# Designing a minibinder against a BFN domain-containing protein

The target is a BFN domain-containing protein from unclassified Deltaproteobacteria, possibly a single domain of it: MNTLIQLEIGVLLIDTATQQPVVMLKDLNEERALPIVIGLSEAGAIASEMERLQFPRPMTHDLLKNLLDTFQATLEKIVVCDLRENTFYAQLHITKDGEELLVDARPSDAIALALRAGAAIYACESVIDKAAVSTSKLQVEEPPEPEELHVPEASDDAELIKEFLEGLREGDFGKYKM

The starting binder has 66 residues: RHYRVKVHVRNPDDDEFDIDLYAFFPDNDKDDDEAEEYLRSVVAQILKYYLGVDPDSEIRIRVIRR

Folding the sequences together gives this model.
């Protein structure tokens, strides 16, 4: 059994052109972060809970939480437990009637459910050692950024984020037909 | 809190491309300066480690606050 390292969400990144999301799970000291490429719908489930958005109907991961509650099962934690052939694997650690149940899950779904259930997020140290990147401030990359002409397009940026989140609320992954 | 991150990459063979990201942080995690610093570090590492950007490339990262 590998040592478990507790993680939390550091940041969710979404490429605006490809709409490819990456969730960065950071250790509690912010020395390392585990990047996990995820699907757009799962990114929306994570983002909506981070923003505490309320929807008129339960979304998929809300429904999963409701099912756990209905069956009187408790999500104790989730663990990103393996990386095989560039695919991350996670386990839901659930207790029901005093028994521990392990359920295989994609990390994206496990994270989305953990946020809703208030469950801690872990990864095996072996996964961290294989796939995490250093985010320590001792890593001095010299990023000379030009302080040129930042045109604040806050209205455009806010609108794009709003449209992305609106699409998730309506159950449409693209806000319009592609 | 949300940030826009604009990344410009010029490879050593003069190929250039841009990446435009939205970044979502948990509430009350970082102030604007801390978030920008974290984003610069994270984006640089993703470019190098996961997107295979040549380490000799010129990289410019702009973080647009709110």

At the site, the binder's second strand pairs with the target backbone from Leu12 to Thr16. Its helix lies across target Met24, Pro35 and Val133, and its first strand reaches target Glu51 and Asp157.

All structures are computed, and changes in binding reflect how a prediction model rates each variant's interface, not measurement. Each step mutates the template, the best design so far.

## Step 1: H2Y/L21N

H2Y/L21N comes out far behind in the prediction. In the template, binder His2 hydrogen-bonds to target Glu51, and binder Leu21 rests against target Asp15. The variant cannot be placed reliably, so its contacts offer no explanation.

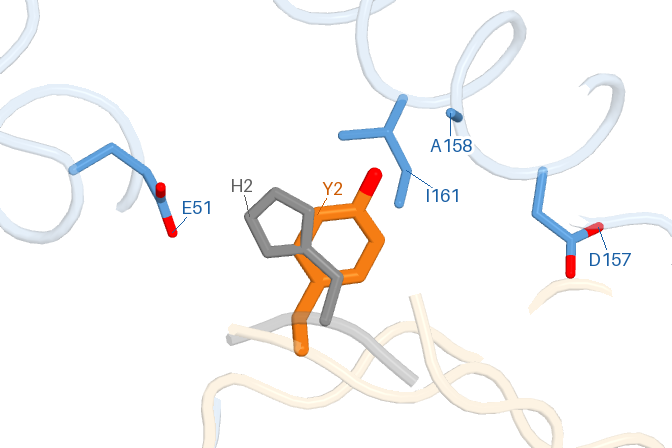
H2Y overlaid on the earlier pose, with the old side chain gray, the new one orange, and target Glu51, Asp157 and Ile161 blue. These views use one predicted model apiece and draw its polar contacts as dashes; the text follows the consensus of the predictions, so the two can differ.

## Step 2: L21R/Q45M

The calculation strongly disfavors L21R/Q45M. Binder Arg21 keeps target Asp15 and adds Ile14, while binder Met45 trades target Ser134 for Met24 and Leu138. The binder shifts and its Arg4 loses a salt bridge to target Asp157, suggesting that local gains cost fit elsewhere.

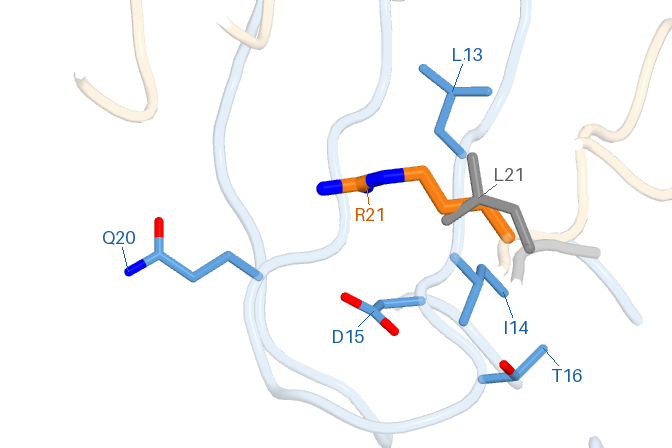
L21R beside target Ile14, Asp15 and Thr16.

## Step 3: A23W/R60L

With A23W/R60L, computed binding drops steeply. Binder Ala23 only grazes the target strand, as binder Arg60 does target Pro144 and Pro146. No dependable pose emerges, though tryptophan may be too bulky beside the paired strands.

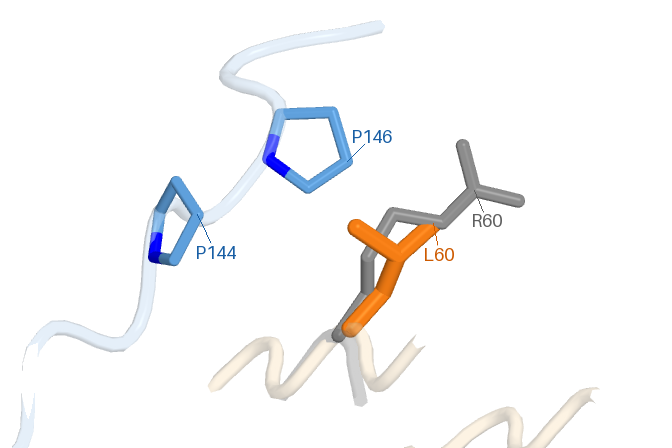
R60L overlaid on the earlier pose, near target Pro144 and Pro146.

## Step 4: Q45A/Y49R

Q45A/Y49R is predicted to be advantageous and becomes the template. Both helix positions keep touching target Val133, although alanine gives up target Ser134. Binder Arg49 adds hydrogen bonds to the backbone of target Lys130 and Ala132. Arginine's long reach suits exposed carbonyls, but either mutation could account for the gain.

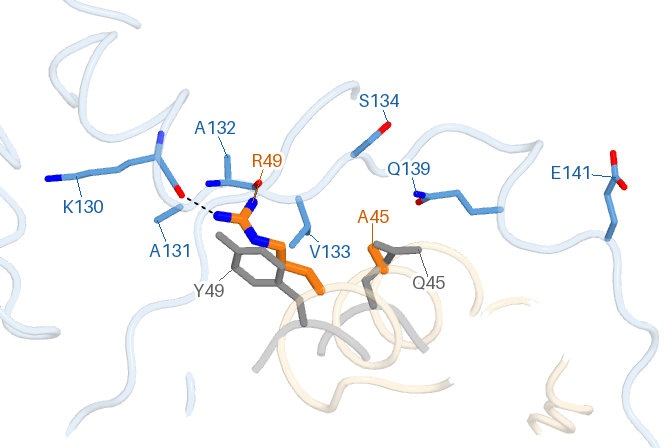
Q45A/Y49R beside target Lys130 through Ser134.

## Step 5: A23Y/Y50I

A23Y/Y50I is predicted to be severely damaging. Binder Tyr50 had hydrogen-bonded to the backbone of target Ala131, which an isoleucine side chain cannot do. The variant's placement is uncertain, but an aromatic ring at binder position 23 is again a suspect.

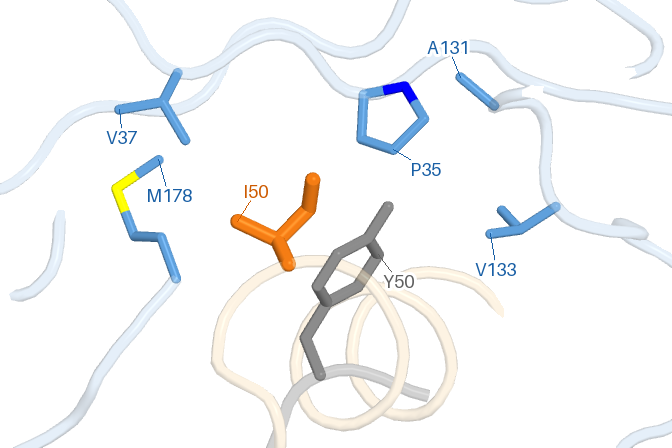
Y50I with target Pro35, Ala131 and Val133.

## Step 6: L39E/A44M

L39E/A44M falls far behind in the prediction. Both original residues make only glancing contact. Binder Met44 now reaches target Leu138 and Val140, while binder Glu39 finds no steady partner. The pose moves, and hydrogen bonds to target Ala131 and Ala132 disappear, perhaps because a charge in place of leucine unsettles the helix.

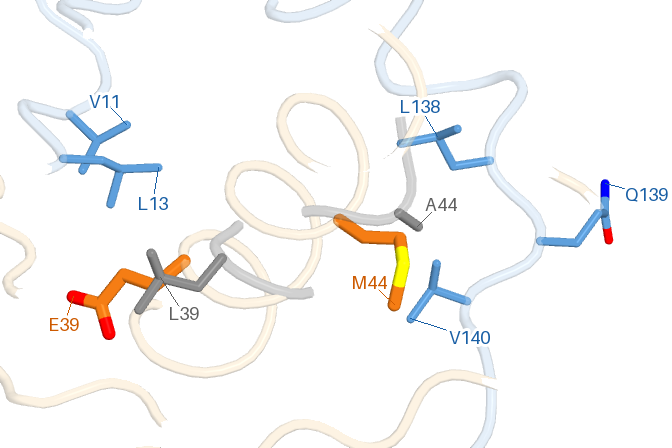
L39E/A44M with target Val11, Leu13, Leu138 and Val140.

## Step 7: H2R/F24I/A44I

Computed binding goes up with H2R/F24I/A44I, and all three mutations enter the template. Binder Arg2 turns a hydrogen bond with target Glu51 into a salt bridge. Binder Ile24 stays paired with target Leu12 but exchanges target Ile14 and Leu165 for Met50, Glu51 and Phe164. Nearby, binder Asp27 gains a backbone hydrogen bond to target Met50, while binder Ile44 merely brushes the target. Charge pairing and a snugger fit may both help, but their shares are unknown.

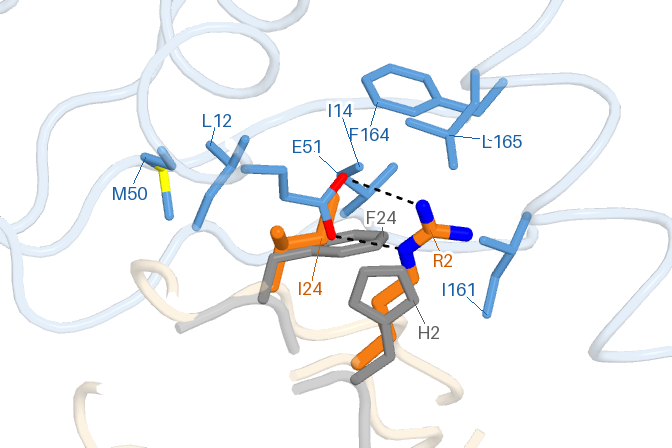
H2R/F24I among target Leu12, Met50, Glu51 and Phe164.

## Step 8: D20Q/I46Y

D20Q/I46Y is disfavored by the calculation. Binder Gln20 retains the hydrogen bonds to target Thr16 but loses the packing. Binder position 46 moves from target Met24 to Val22, and the larger ring may drive the shift that separates binder Arg4 from target Asp157.

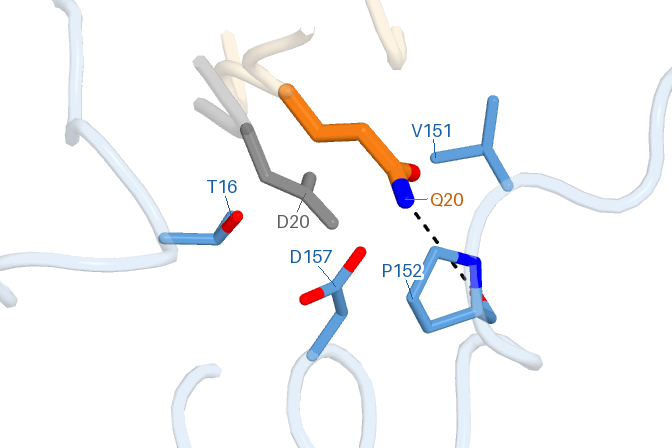
D20Q near target Thr16, Pro152 and Asp157.

## Step 9: I24L/D27E/A45I

I24L/D27E/A45I sends computed binding sharply down. Binder Leu24 swaps target Phe164 for Ala47, and binder Glu27 keeps the salt bridge to target Arg52 but loses the bond to target Met50. Binder Ile45 adds target Thr135. These modest changes of shape appear to displace the binder, whose Tyr38 leaves target Lys26 and Glu30.

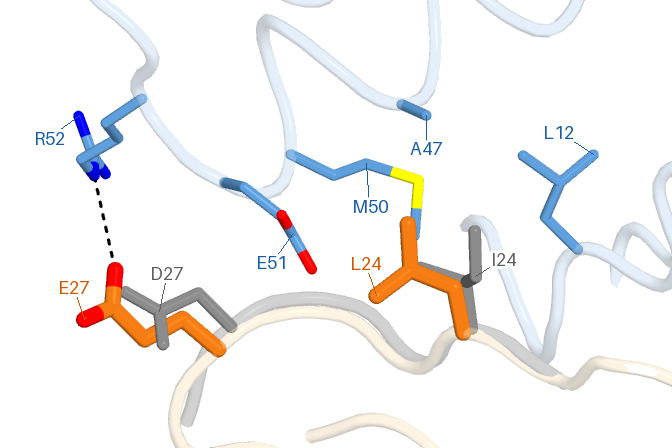
I24L/D27E near target Ala47, Met50 and Arg52, with the old binder overlaid on the new pose.

## Step 10: D20E/R49L/R62Q

The prediction puts D20E/R49L/R62Q behind the template. Binder Glu20 still holds target Thr16, and binder position 62 loses only faint contacts. Binder Leu49 stays against target Val133 but cannot supply arginine's hydrogen bond to target Lys130. That loss may contribute, as may the altered pose.

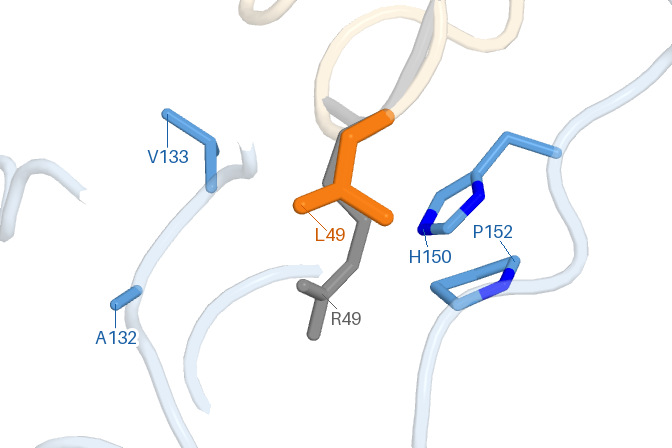
R49L near target Ala132 and Val133, with the old binder overlaid on the new pose.

## Step 11: F25H/S41H/R60K

F25H/S41H/R60K is predicted to be damaging. Binder His41 gains a hydrogen bond to the backbone of target Thr135, and binder Lys60 meets target Pro144. However, binder Phe25's packing against target Val11 largely vanishes. Polar histidine probably covers that nonpolar side chain less well.

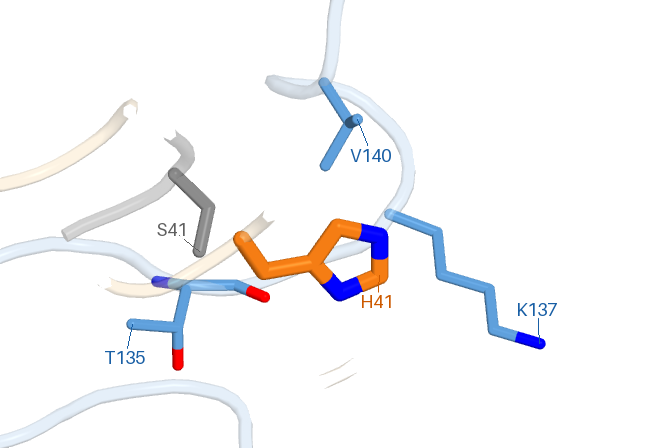
S41H with target Thr135, Lys137 and Val140.

## Step 12: Y50I/R66Q

Y50I/R66Q is predicted to be tolerated, and the template stays as it is. Binder Ile50 keeps target Pro35 and Val133 while dropping the hydrogen bond to target Ala131. Binder Gln66 lacks arginine's contacts with target Asp157 and Ile161. Nonpolar packing thus seems sufficient at position 50, which adds to the suspicion of A23Y in step 5.

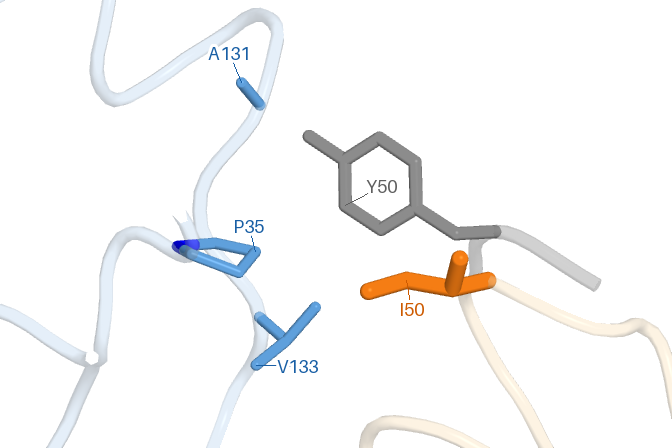
Y50I against target Pro35, Ala131 and Val133.

## Step 13: D20N/P26T/Y38L

The calculation heavily disfavors D20N/P26T/Y38L. In the template, binder Asp20 bonds to target Thr16, binder Pro26 sits on target Ile9 and Met50, and binder Tyr38 spans target Gly10, Val11, Lys26 and Glu30. Without a trustworthy pose for the variant, the cause remains open.

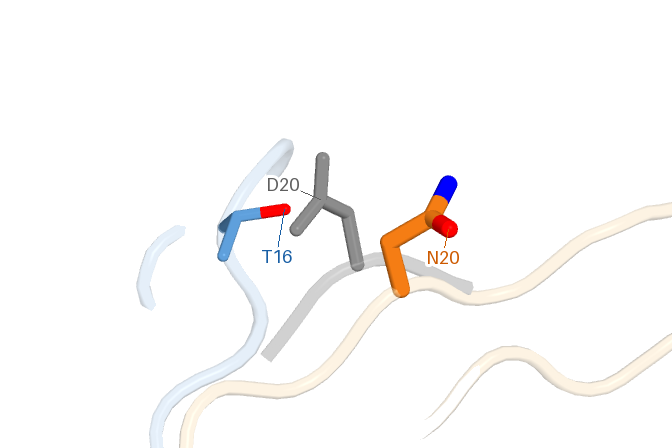
D20N beside target Thr16.

## Step 14: K48Y/I61N

Computed binding goes down with K48Y/I61N. Neither position steadily touches the target before or after, so their contacts do not explain the result. Asparagine might support the binder's third strand less well than isoleucine.

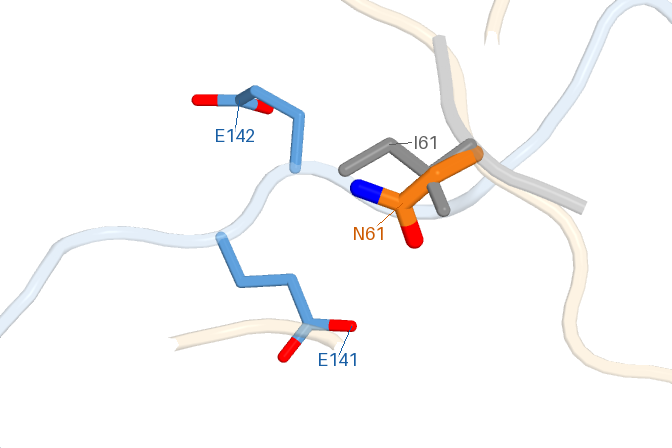
I61N with target Glu141 and Glu142.

## Step 15: V42M/Y50I

V42M/Y50I trails far behind in the prediction. Binder Met42 extends beyond target Met24 to Val11, Ala33 and Thr135, while binder Ile50 leaves target Pro35 and Val133 for Val37. Since this template tolerates Y50I in step 12, methionine's extra length is the likelier problem, alone or in combination.

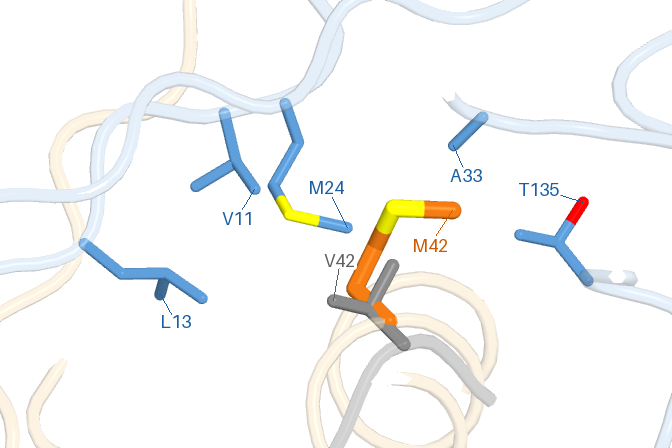
V42M among target Val11, Met24, Ala33 and Thr135.

## Step 16: D27E/R49D/R66S

D27E/R49D/R66S leaves computed binding about level and is not carried forward. Binder Glu27 keeps the backbone bond to target Met50, and binder Asp49 still touches target Val133. The mutated positions lose their polar links to target Arg52, Lys130 and Asp157, suggesting that these are dispensable here.

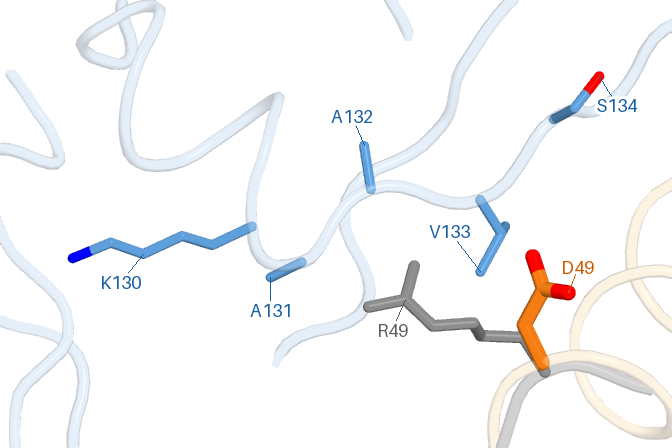
R49D beside target Lys130 through Ser134.

## Step 17: A35D/D56K

A35D/D56K is roughly neutral in the calculation, so the template is retained. Neither the old nor the new residues engage the target steadily, which may explain the tolerance, even though the pose shifts and binder Arg4 releases target Asp157.

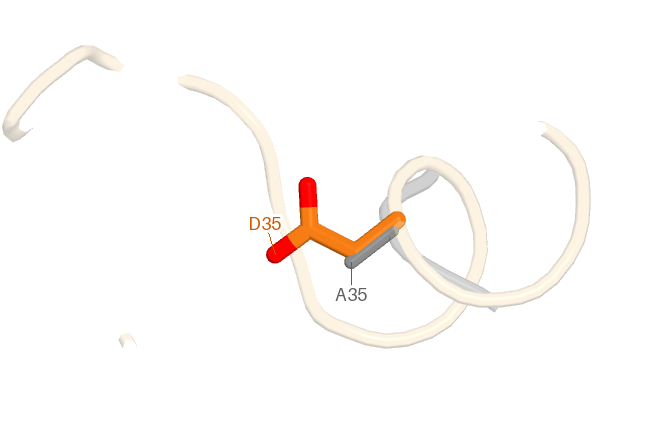
A35D, with the old binder overlaid on the new pose and no target residue close enough to draw.

## Step 18: Y22L/R40N/V42W

Y22L/R40N/V42W is predicted to be highly damaging. Binder Leu22 stays paired with target Ile14 but loses tyrosine's packing against target Asp157 and Ile161. Binder position 40 gives up only marginal contacts. Binder Trp42 spreads from target Met24 to Glu31–Ala33 and Val133–Thr135, plausibly wedging the helix out of place.

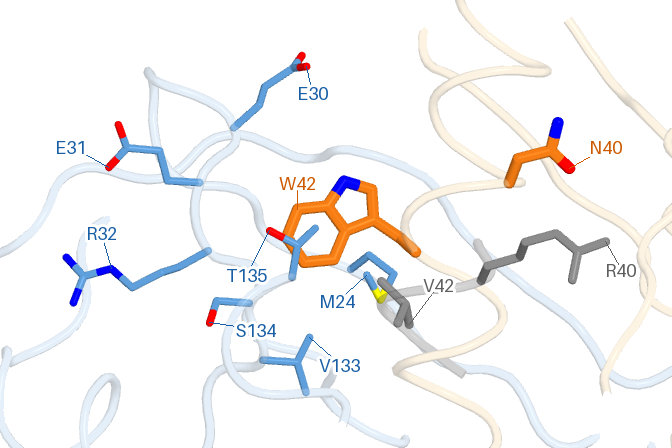
R40N/V42W with target Met24, Glu31, Arg32 and Val133.

## The resulting design: H2R/F24I/A44I/Q45A/Y49R

The best design combines steps 4 and 7 and comes out far ahead of the start in the prediction, with a confidently modelled interface: RRYRVKVHVRNPDDDEFDIDLYAIFPDNDKDDDEAEEYLRSVVIAILKRYLGVDPDSEIRIRVIRR

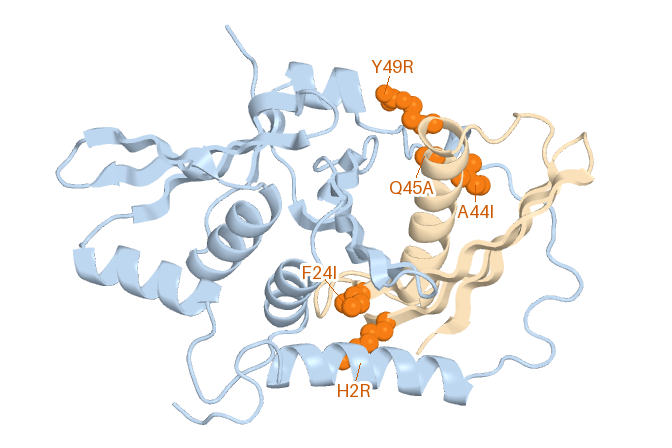
The final complex, with the target pale blue, the binder pale orange and the mutated side chains as orange spheres.

## What this target wants from a binder

The predictions favor a binder strand whose positions 20, 22 and 24 pair with the backbone of target Thr16, Ile14 and Leu12. Around that pairing they favor nonpolar cover: binder Tyr22 on target Ile161, binder Ile24 against target Met50 and Phe164, and binder Phe25 on target Val11. The preferred design also offers a positive Arg2 to target Glu51 and bonds the backbone of its position 27 to target Met50.

Along the binder helix, the favored arrangement has aromatic Tyr38 over target Gly10 and Val11, compact Val42 and Ile46 on target Met24, and small Ala45 beside target Val133. Binder positions 49 and 50 also cover that valine, and their hydrogen bonds appear negotiable.

The calculations argue against aromatic rings at binder position 23, added bulk at 42 or 46, and polar replacements at 21 or 25. These are inferences, because every mutation is tested alongside others. Variants that gain local contacts often lose computed binding, so the predictions favor side chains that let strand and helix sit on the target together.